# Mutations at an antibody interface with a DUF4160 protein

A loop lysine, held between the heavy chain (HC) and light chain (LC) of the starting antibody Fv, marked the site on this DUF4160 domain-containing protein from Cytophagaceae. All structures and binding outcomes were computed, and none came from an assay.

Target sequence: MPTIFRKQGWRVFFYSNEGNEQMHIHAIKGETEVKYWISQKLNMISYANSFNLKPMQQREIEELLIEQLPRIIKTWNNYFNFYQ

Starting binder: VH: EVQLVESGAEVKKPGASVKVSCKASGYISKNSAAHWVRQAPGQRLEWMGWILDRSEYKKYSQKFQDRVTITRDTSASTAYMELSSLRSEDTAIYYCARVQPPPKKRGGGDNMSGEIYWGQGTLVTVSS VL: QSALTQPASVSGSPGQSITISCTGTSSDVGSSSYVSWFQQHPGKAPKLMLYDNSFRLSGVSSRFSGSKSGNTASLTISGLQAEDEADYYCSSFVSNLGYVFGGGTKLTVL

Computed backbone of the complex, before any changes:
Amino acid sequence: MPTIFRKQGWRVFFYSNEGNEQMHIHAIKGETEVKYWISQKLNMISYANSFNLKPMQQREIEELLIEQLPRIIKTWNNYFNFYQ
Amino acid sequence: EVQLVESGAEVKKPGASVKVSCKASGYISKNSAAHWVRQAPGQRLEWMGWILDRSEYKKYSQKFQDRVTITRDTSASTAYMELSSLRSEDTAIYYCARVQPPPKKRGGGDNMSGEIYWGQGTLVTVSS
Amino acid sequence: QSALTQPASVSGSPGQSITISCTGTSSDVGSSSYVSWFQQHPGKAPKLMLYDNSFRLSGVSSRFSGSKSGNTASLTISGLQAEDEADYYCSSFVSNLGYVFGGGTKLTVL
């Protein structure tokens, strides 16, 4: 489970066996889990599903994902495409 | 399919405010985002900001952050952009654009391309 | 606000190839951010042509291609046609700033 970054108590990562899926991330903070699809085409995030996600936490994680979007895209592509 | 219709052209005096609406017809995903982009005559496109429909998270361009407010009404499928303290250099065409996943999924992982829709543009003229 | 640098204009004859450059910095074009290209005909909204530096949208001619090296992205149009005459904008998403556009390039087909 490669970690992309940790910030504000969130761990943002992806599973190493999901490279054939549409680009996405998982984020965890305590008992909260959330998944977002990532659109490289439009540089946007799309909510997929969650467990125990509160509205304030959703704003917090979306802001983090948007701010780190270039890093997310690069980390995913480097890992699955082996670009270095 | 999805069509975005912006409110009509406006003429304003310096110091006034303008609020442009952008109403969508057809399917709008809860994961939709509305962007606002303007273009003054003979000038480049300028991104003003965006709003995410689901969380109402907003991001504004630093140039406009003191004067722009972007809002949405999901029950009316409408996004709004309000620009205050208008100046003559704010004379421009104001475009809305929506980006979203395609309507309904058919096996998941093929939505990386997303969909983008543009309004027709709203001319705002600021003159004394 | 930073802008991406494009030539103000380029021109070419039908059938020729032309290239439009888009130069930024290590914090935008040179970073992991990907560049998009928009075409805009007079009086119309911009149209997204390419994303992720080189990926064409469905319905966009293969005559349009893109690349990126260092802090410079490039749009190449081969087999130039009269309908390619338009303004072309590059854009990049920059962390903490949002989207930035280039100044635009007017392509004239002679």

Numbering is sequential along each chain, and residues without an HC or LC prefix belong to the target. Each design was compared with the parent sequence, the best at that point, and its mutations were discarded unless it became the new parent.

## 1. HC V99S and LC F93Q

In silico, HC V99S with LC F93Q looked like a downgrade. HC V99 had packed against L42 and M44, and LC F93 against N43, I66 and P70. No reliable pose emerged, possibly because polar replacements suited these largely nonpolar patches poorly.

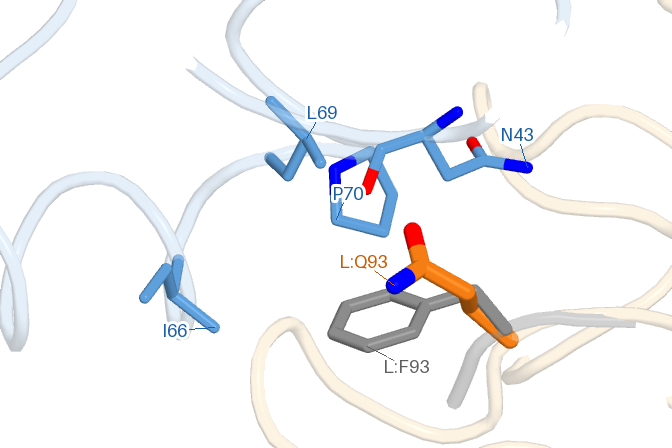
LC F93Q on the parent pose near N43, I66, L69 and P70, with the old side chain gray, the new orange and target residues blue. Only one of the repeated predictions is pictured each time, with dashes for its possible hydrogen bonds; the text follows the consensus of the predictions, so the two can differ.

## 2. LC S32T and F93K

For the LC S32T and F93K variant, predicted binding weakened. LC S32 had hydrogen-bonded to the P70 backbone and lain against P70 and K74. The new pose was uncertain, but a charged lysine near I66 was a plausible liability.

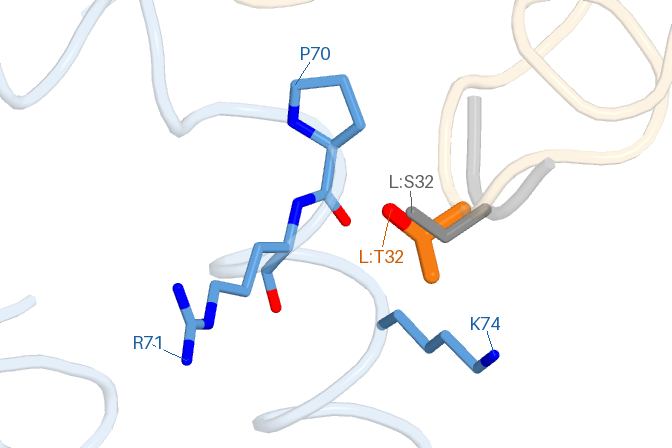
LC S32T on the parent pose near P70, R71 and K74.

## 3. HC S55M and LC S36N

The binder carrying HC S55M and LC S36N underperformed the parent sequence in the model. HC S55 had hydrogen-bonded to E62 and, through its backbone, to R59, whereas LC S36 only grazed K41. Methionine lacks serine's hydroxyl, though no dependable pose was available to confirm a cause.

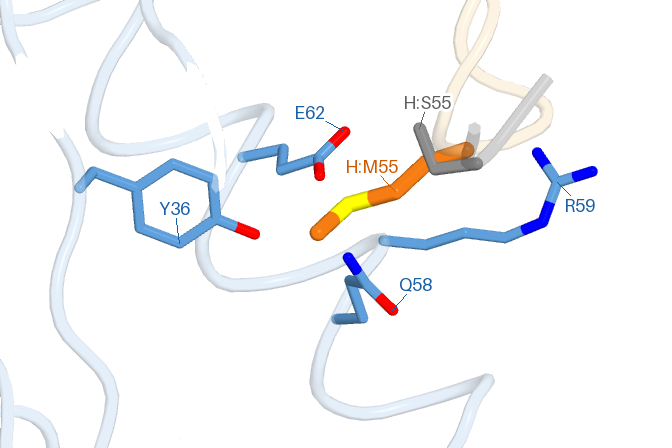
HC S55M on the parent pose near Y36, Q58, R59 and E62.

## 4. HC S55D, HC G108Q and LC S33V

With HC S55D, HC G108Q and LC S33V, predicted affinity sank below the parent's. LC S33 had rested on P70, and HC G108 had no steady contact. The complex was not confidently placed; repulsion between the aspartate and E62 may have contributed.

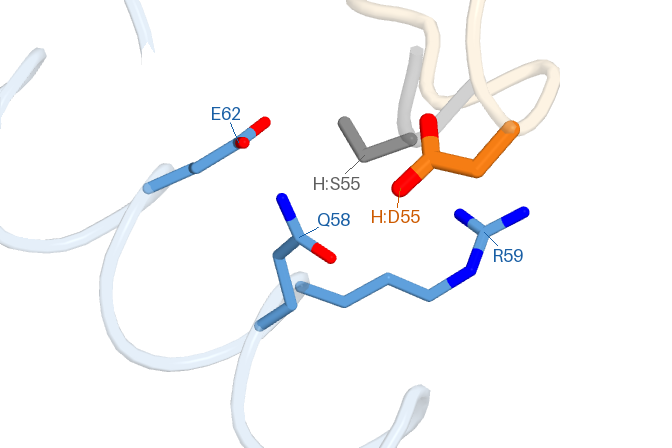
HC S55D on the parent pose near Q58, R59 and E62.

## 5. HC S113T and LC Y99H

Computed binding after HC S113T and LC Y99H was worse. HC S113 had engaged K41, while LC Y99 had hydrogen-bonded to the L42 and N43 backbone. The shorter histidine might not have spanned that gap, although the pose was too uncertain to tell.

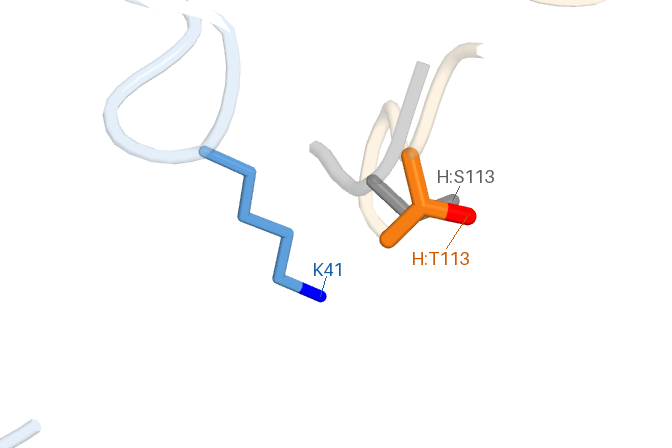
HC S113T beside K41.

## 6. HC N31E, R54F and S55P

Modelling HC N31E, R54F and S55P indicated a downgrade, with no trustworthy pose. HC N31 had hydrogen-bonded to S46 and the Y47 backbone, and HC R54 had packed on Y47. Glutamate lacks asparagine's side-chain donor, and proline has neither a hydroxyl nor a backbone NH, so several bonds were at risk.

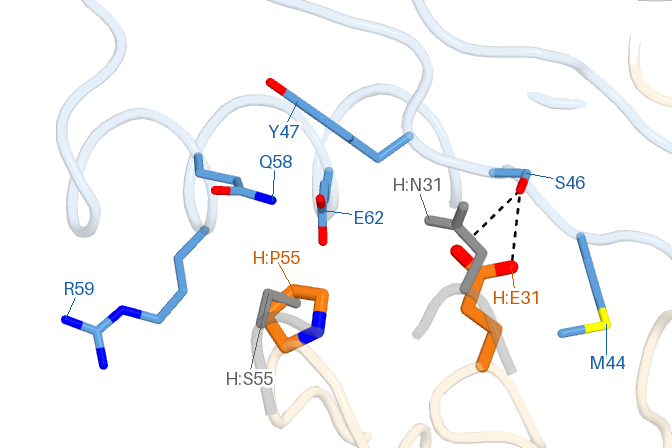
HC N31E and S55P near M44, S46, Y47, Q58, R59 and E62.

## 7. HC A33G and LC Y34H

For HC A33G with LC Y34H, predicted binding grew far stronger, and this design became the parent sequence. LC Y34 had packed on I73 and hydrogen-bonded to N77. The histidine kept I73, packed on P70 and bonded to its backbone instead. HC G33 only brushed M44.

The pose shifted: HC H35 gained packing and a hydrogen bond to the L42 backbone, and HC W50 met N43, while HC N31 loosened from S46 and Y47. The smaller residues may have let the Fv settle differently, but neither was tested alone.

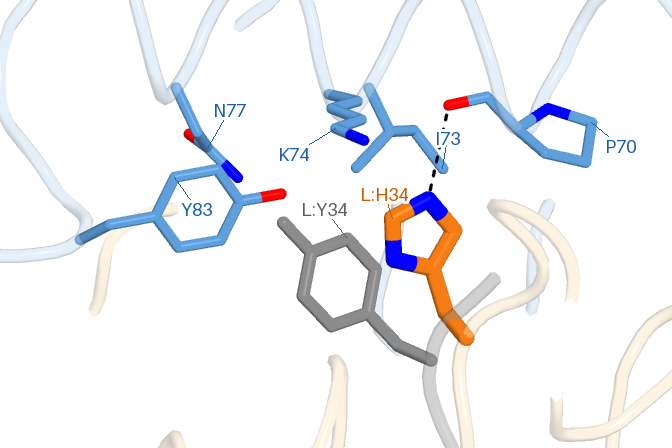
LC Y34H among P70, I73, K74, N77 and Y83.

## 8. HC K105H, HC G114N and LC F93V

The binder with HC K105H, HC G114N and LC F93V was predicted to underperform the new parent. HC N114 kept the backbone bond to K41 and added a hydrogen bond to S39, while HC position 105 remained marginal. However, LC V93 no longer reached I66, HC Y57 also lost I66, and HC L52 and D53 left M44. The lost packing probably outweighed the added bond.

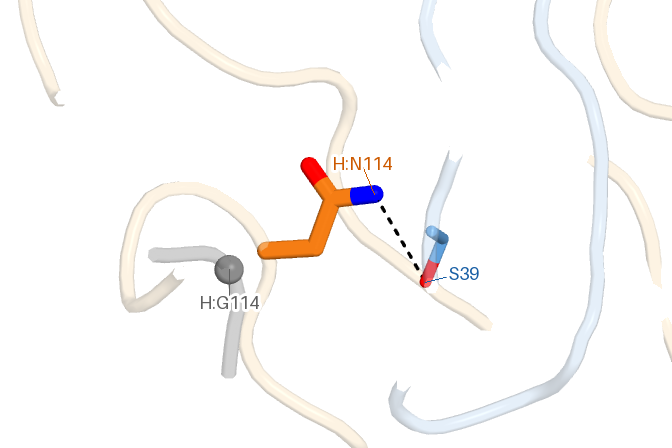
HC G114N beside S39.

## 9. HC I51L, S55M and Y57D

With HC I51L, S55M and Y57D, modelled affinity fell far below the parent's, and no credible pose remained. HC I51 had scarcely touched M44, but HC Y57 had covered E62, E63 and I66 and hydrogen-bonded to E63. Aspartate likely brought repulsion to this acidic helix face, while methionine removed the hydroxyl serving E62.

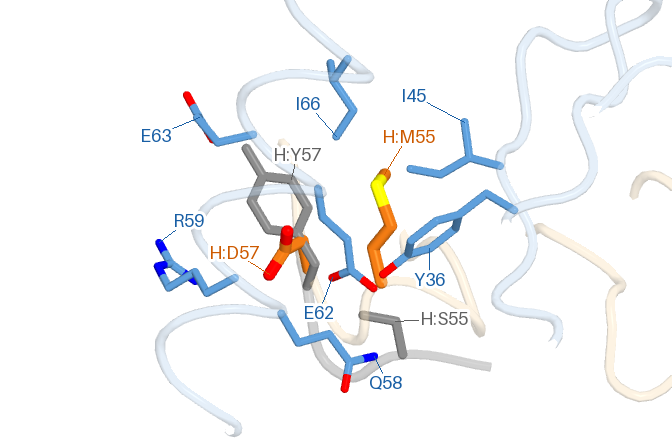
HC Y57D and S55M on the parent pose near Y36, I45, Q58, R59, E62, E63 and I66.

## 10. HC V99I and LC F93Y

Predicted binding after HC V99I and LC F93Y was much worse. The isoleucine added M44 to its L42 contact, whereas the tyrosine kept I66 but lost N43. HC K104 also left E21, and HC R106 stopped packing on Q22. These changes did not clearly explain so large a decline.

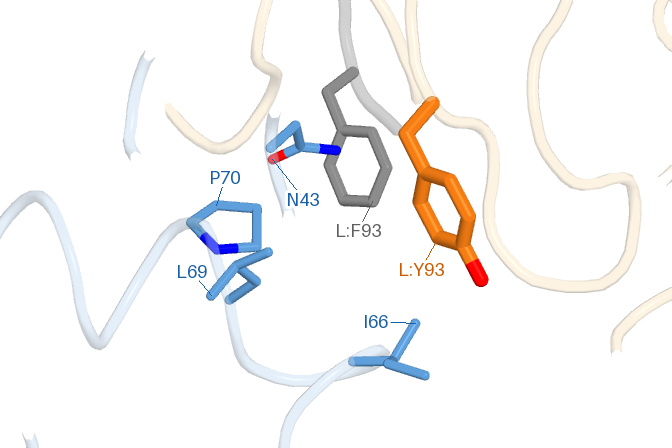
LC F93Y near N43, I66, L69 and P70.

## 11. HC R106I, HC I116L and LC F93Y

In silico, HC R106I, HC I116L and LC F93Y amounted to a large downgrade. HC R106 had hydrogen-bonded to the G19 and E21 backbone and packed on N20, Q22 and F82; isoleucine, with no side-chain donor, merely skimmed that loop. HC L116 lost K41, and HC H35 lost L42. LC Y93 retained both N43 and I66, suggesting that the cost lay in the heavy chain.

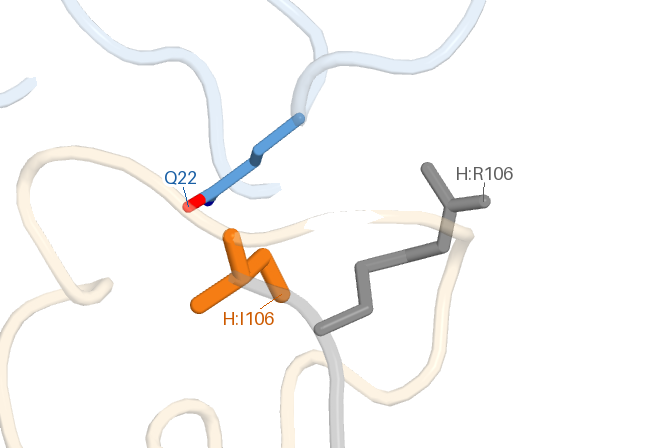
HC R106I beside Q22, with the parent laid onto the new pose.

## 12. HC S113T and G114D

For HC S113T with G114D, predicted binding strengthened, giving a new parent sequence. HC T113 lost the serine's backbone bond to Q22, but HC D114 bonded through its backbone to both Q22 and K41. It also hydrogen-bonded to S39 and formed a salt bridge with K41, which the neutral asparagine of design 8 could not do. Charge pairing was thus a plausible, though not isolated, source of the gain. Elsewhere, HC P101 gained W37, while HC L52 lost M44 and I66.

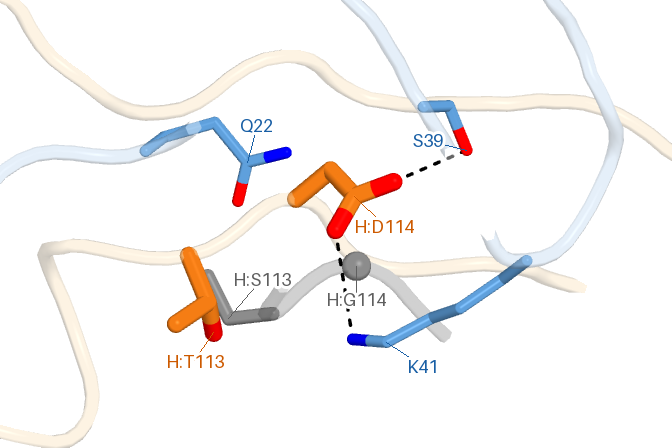
HC G114D and S113T near Q22, S39 and K41.

## 13. HC E115D and LC L97G

The binder carrying HC E115D and LC L97G trailed the parent in predicted binding. Neither original residue had a steady contact, and the glycine only grazed I66. HC N31 regained the Y47 backbone, but HC R54 lost its bond to Q58 and LC S95 its bond to I66. The effect appeared indirect, with no clear cause.

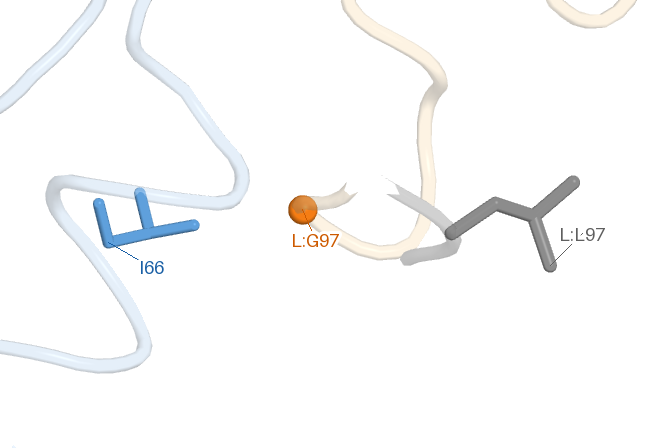
LC L97G beside I66, with the parent laid onto the new pose.

## 14. HC I116L and LC N96H

With HC I116L and LC N96H, expected affinity dropped far below the parent's. LC position 96 made no steady contact either way. As in design 11, HC L116 kept L42 but lost K41; HC D114 also lost its bond to Q22, and HC P101 left W37. Isoleucine's branching probably fitted this spot better.

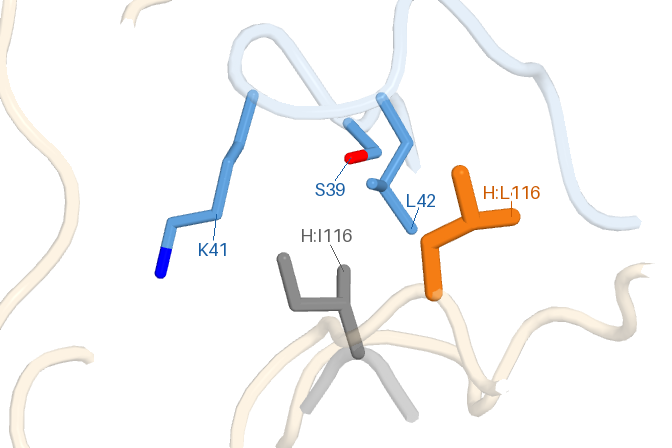
HC I116L near S39, K41 and L42.

## 15. HC P103T, LC F93Y and LC L97G

Computed binding after HC P103T, LC F93Y and LC L97G was better, and this design became the parent sequence. LC Y93 kept the phenylalanine's packing on N43 and L69, added P70 and hydrogen-bonded to the I66 backbone. HC T103 had no steady contact, and LC G97 barely met I66. HC N31 re-engaged S46 and Y47, while HC W50 left N43.

LC F93Y and L97G had each appeared in poorer designs, where the new hydrogen bond was absent. Any benefit therefore seemed to depend on the surrounding sequence.

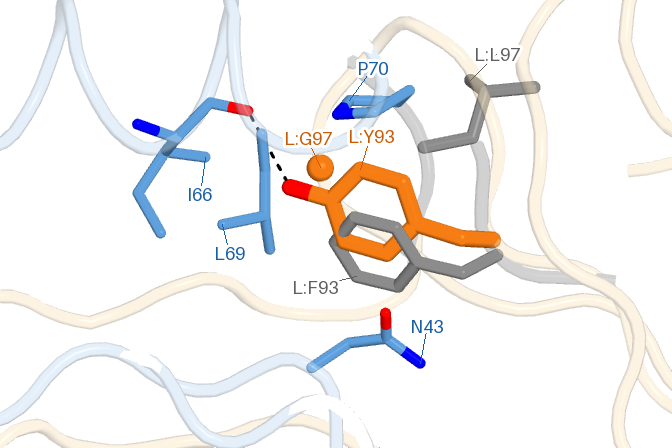
LC F93Y and L97G near N43, I66, L69 and P70.

## 16. HC S55T, HC P102I and LC Y51S

Modelling HC S55T, HC P102I and LC Y51S indicated a steep downgrade, without a reliable pose. HC P102 had packed on Q22 and W37, and LC Y51 on Q40 and K41. Losing the proline's rigidity or the tyrosine's ring may have mattered, as may extra bulk beside R59 and E62, even with a hydroxyl retained.

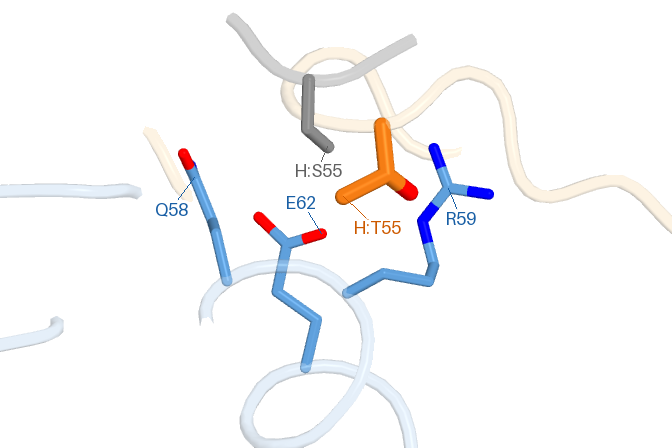
HC S55T on the parent pose near Q58, R59 and E62.

## Final sequence and target preferences

Design 15 was best overall, with a confidently modelled interface and far better predicted binding than the start. It carried HC A33G, P103T, S113T and G114D, and LC Y34H, F93Y and L97G.

Final binder: VH: EVQLVESGAEVKKPGASVKVSCKASGYISKNSGAHWVRQAPGQRLEWMGWILDRSEYKKYSQKFQDRVTITRDTSASTAYMELSSLRSEDTAIYYCARVQPPTKKRGGGDNMTDEIYWGQGTLVTVSS VL: QSALTQPASVSGSPGQSITISCTGTSSDVGSSSHVSWFQQHPGKAPKLMLYDNSFRLSGVSSRFSGSKSGNTASLTISGLQAEDEADYYCSSYVSNGGYVFGGGTKLTVL

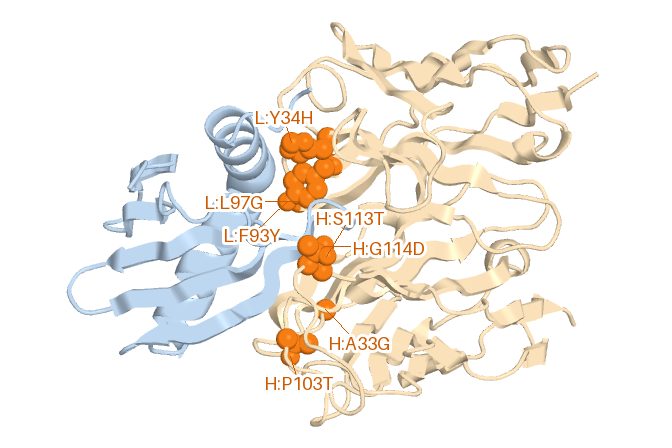
The final complex, with the target pale blue, the binder pale orange and side chains differing from the start as orange spheres.

The predictions favored enclosing K41 with an aspartate at HC 114, isoleucine at HC 116, tyrosine at LC 51 and leucines at LC 48 and 57. The L42 backbone took hydrogen bonds from HC H35 and LC Y99, with nonpolar HC V99, W50 and L52 covering M44. Around I66 to I73, they favored rings able to bond to the backbone: histidine at LC 34 and, in the final context, tyrosine at LC 93. HC N31 served S46 and Y47, while a small hydroxyl at HC 55 and an aromatic ring at HC 57 suited R59, E62 and E63.

They disfavored acidic residues facing E62 and E63, nonaromatic residues at LC 93, leucine at HC 116 and every tested replacement of HC S55. Because mutations always came in combination, these preferences remained inferences.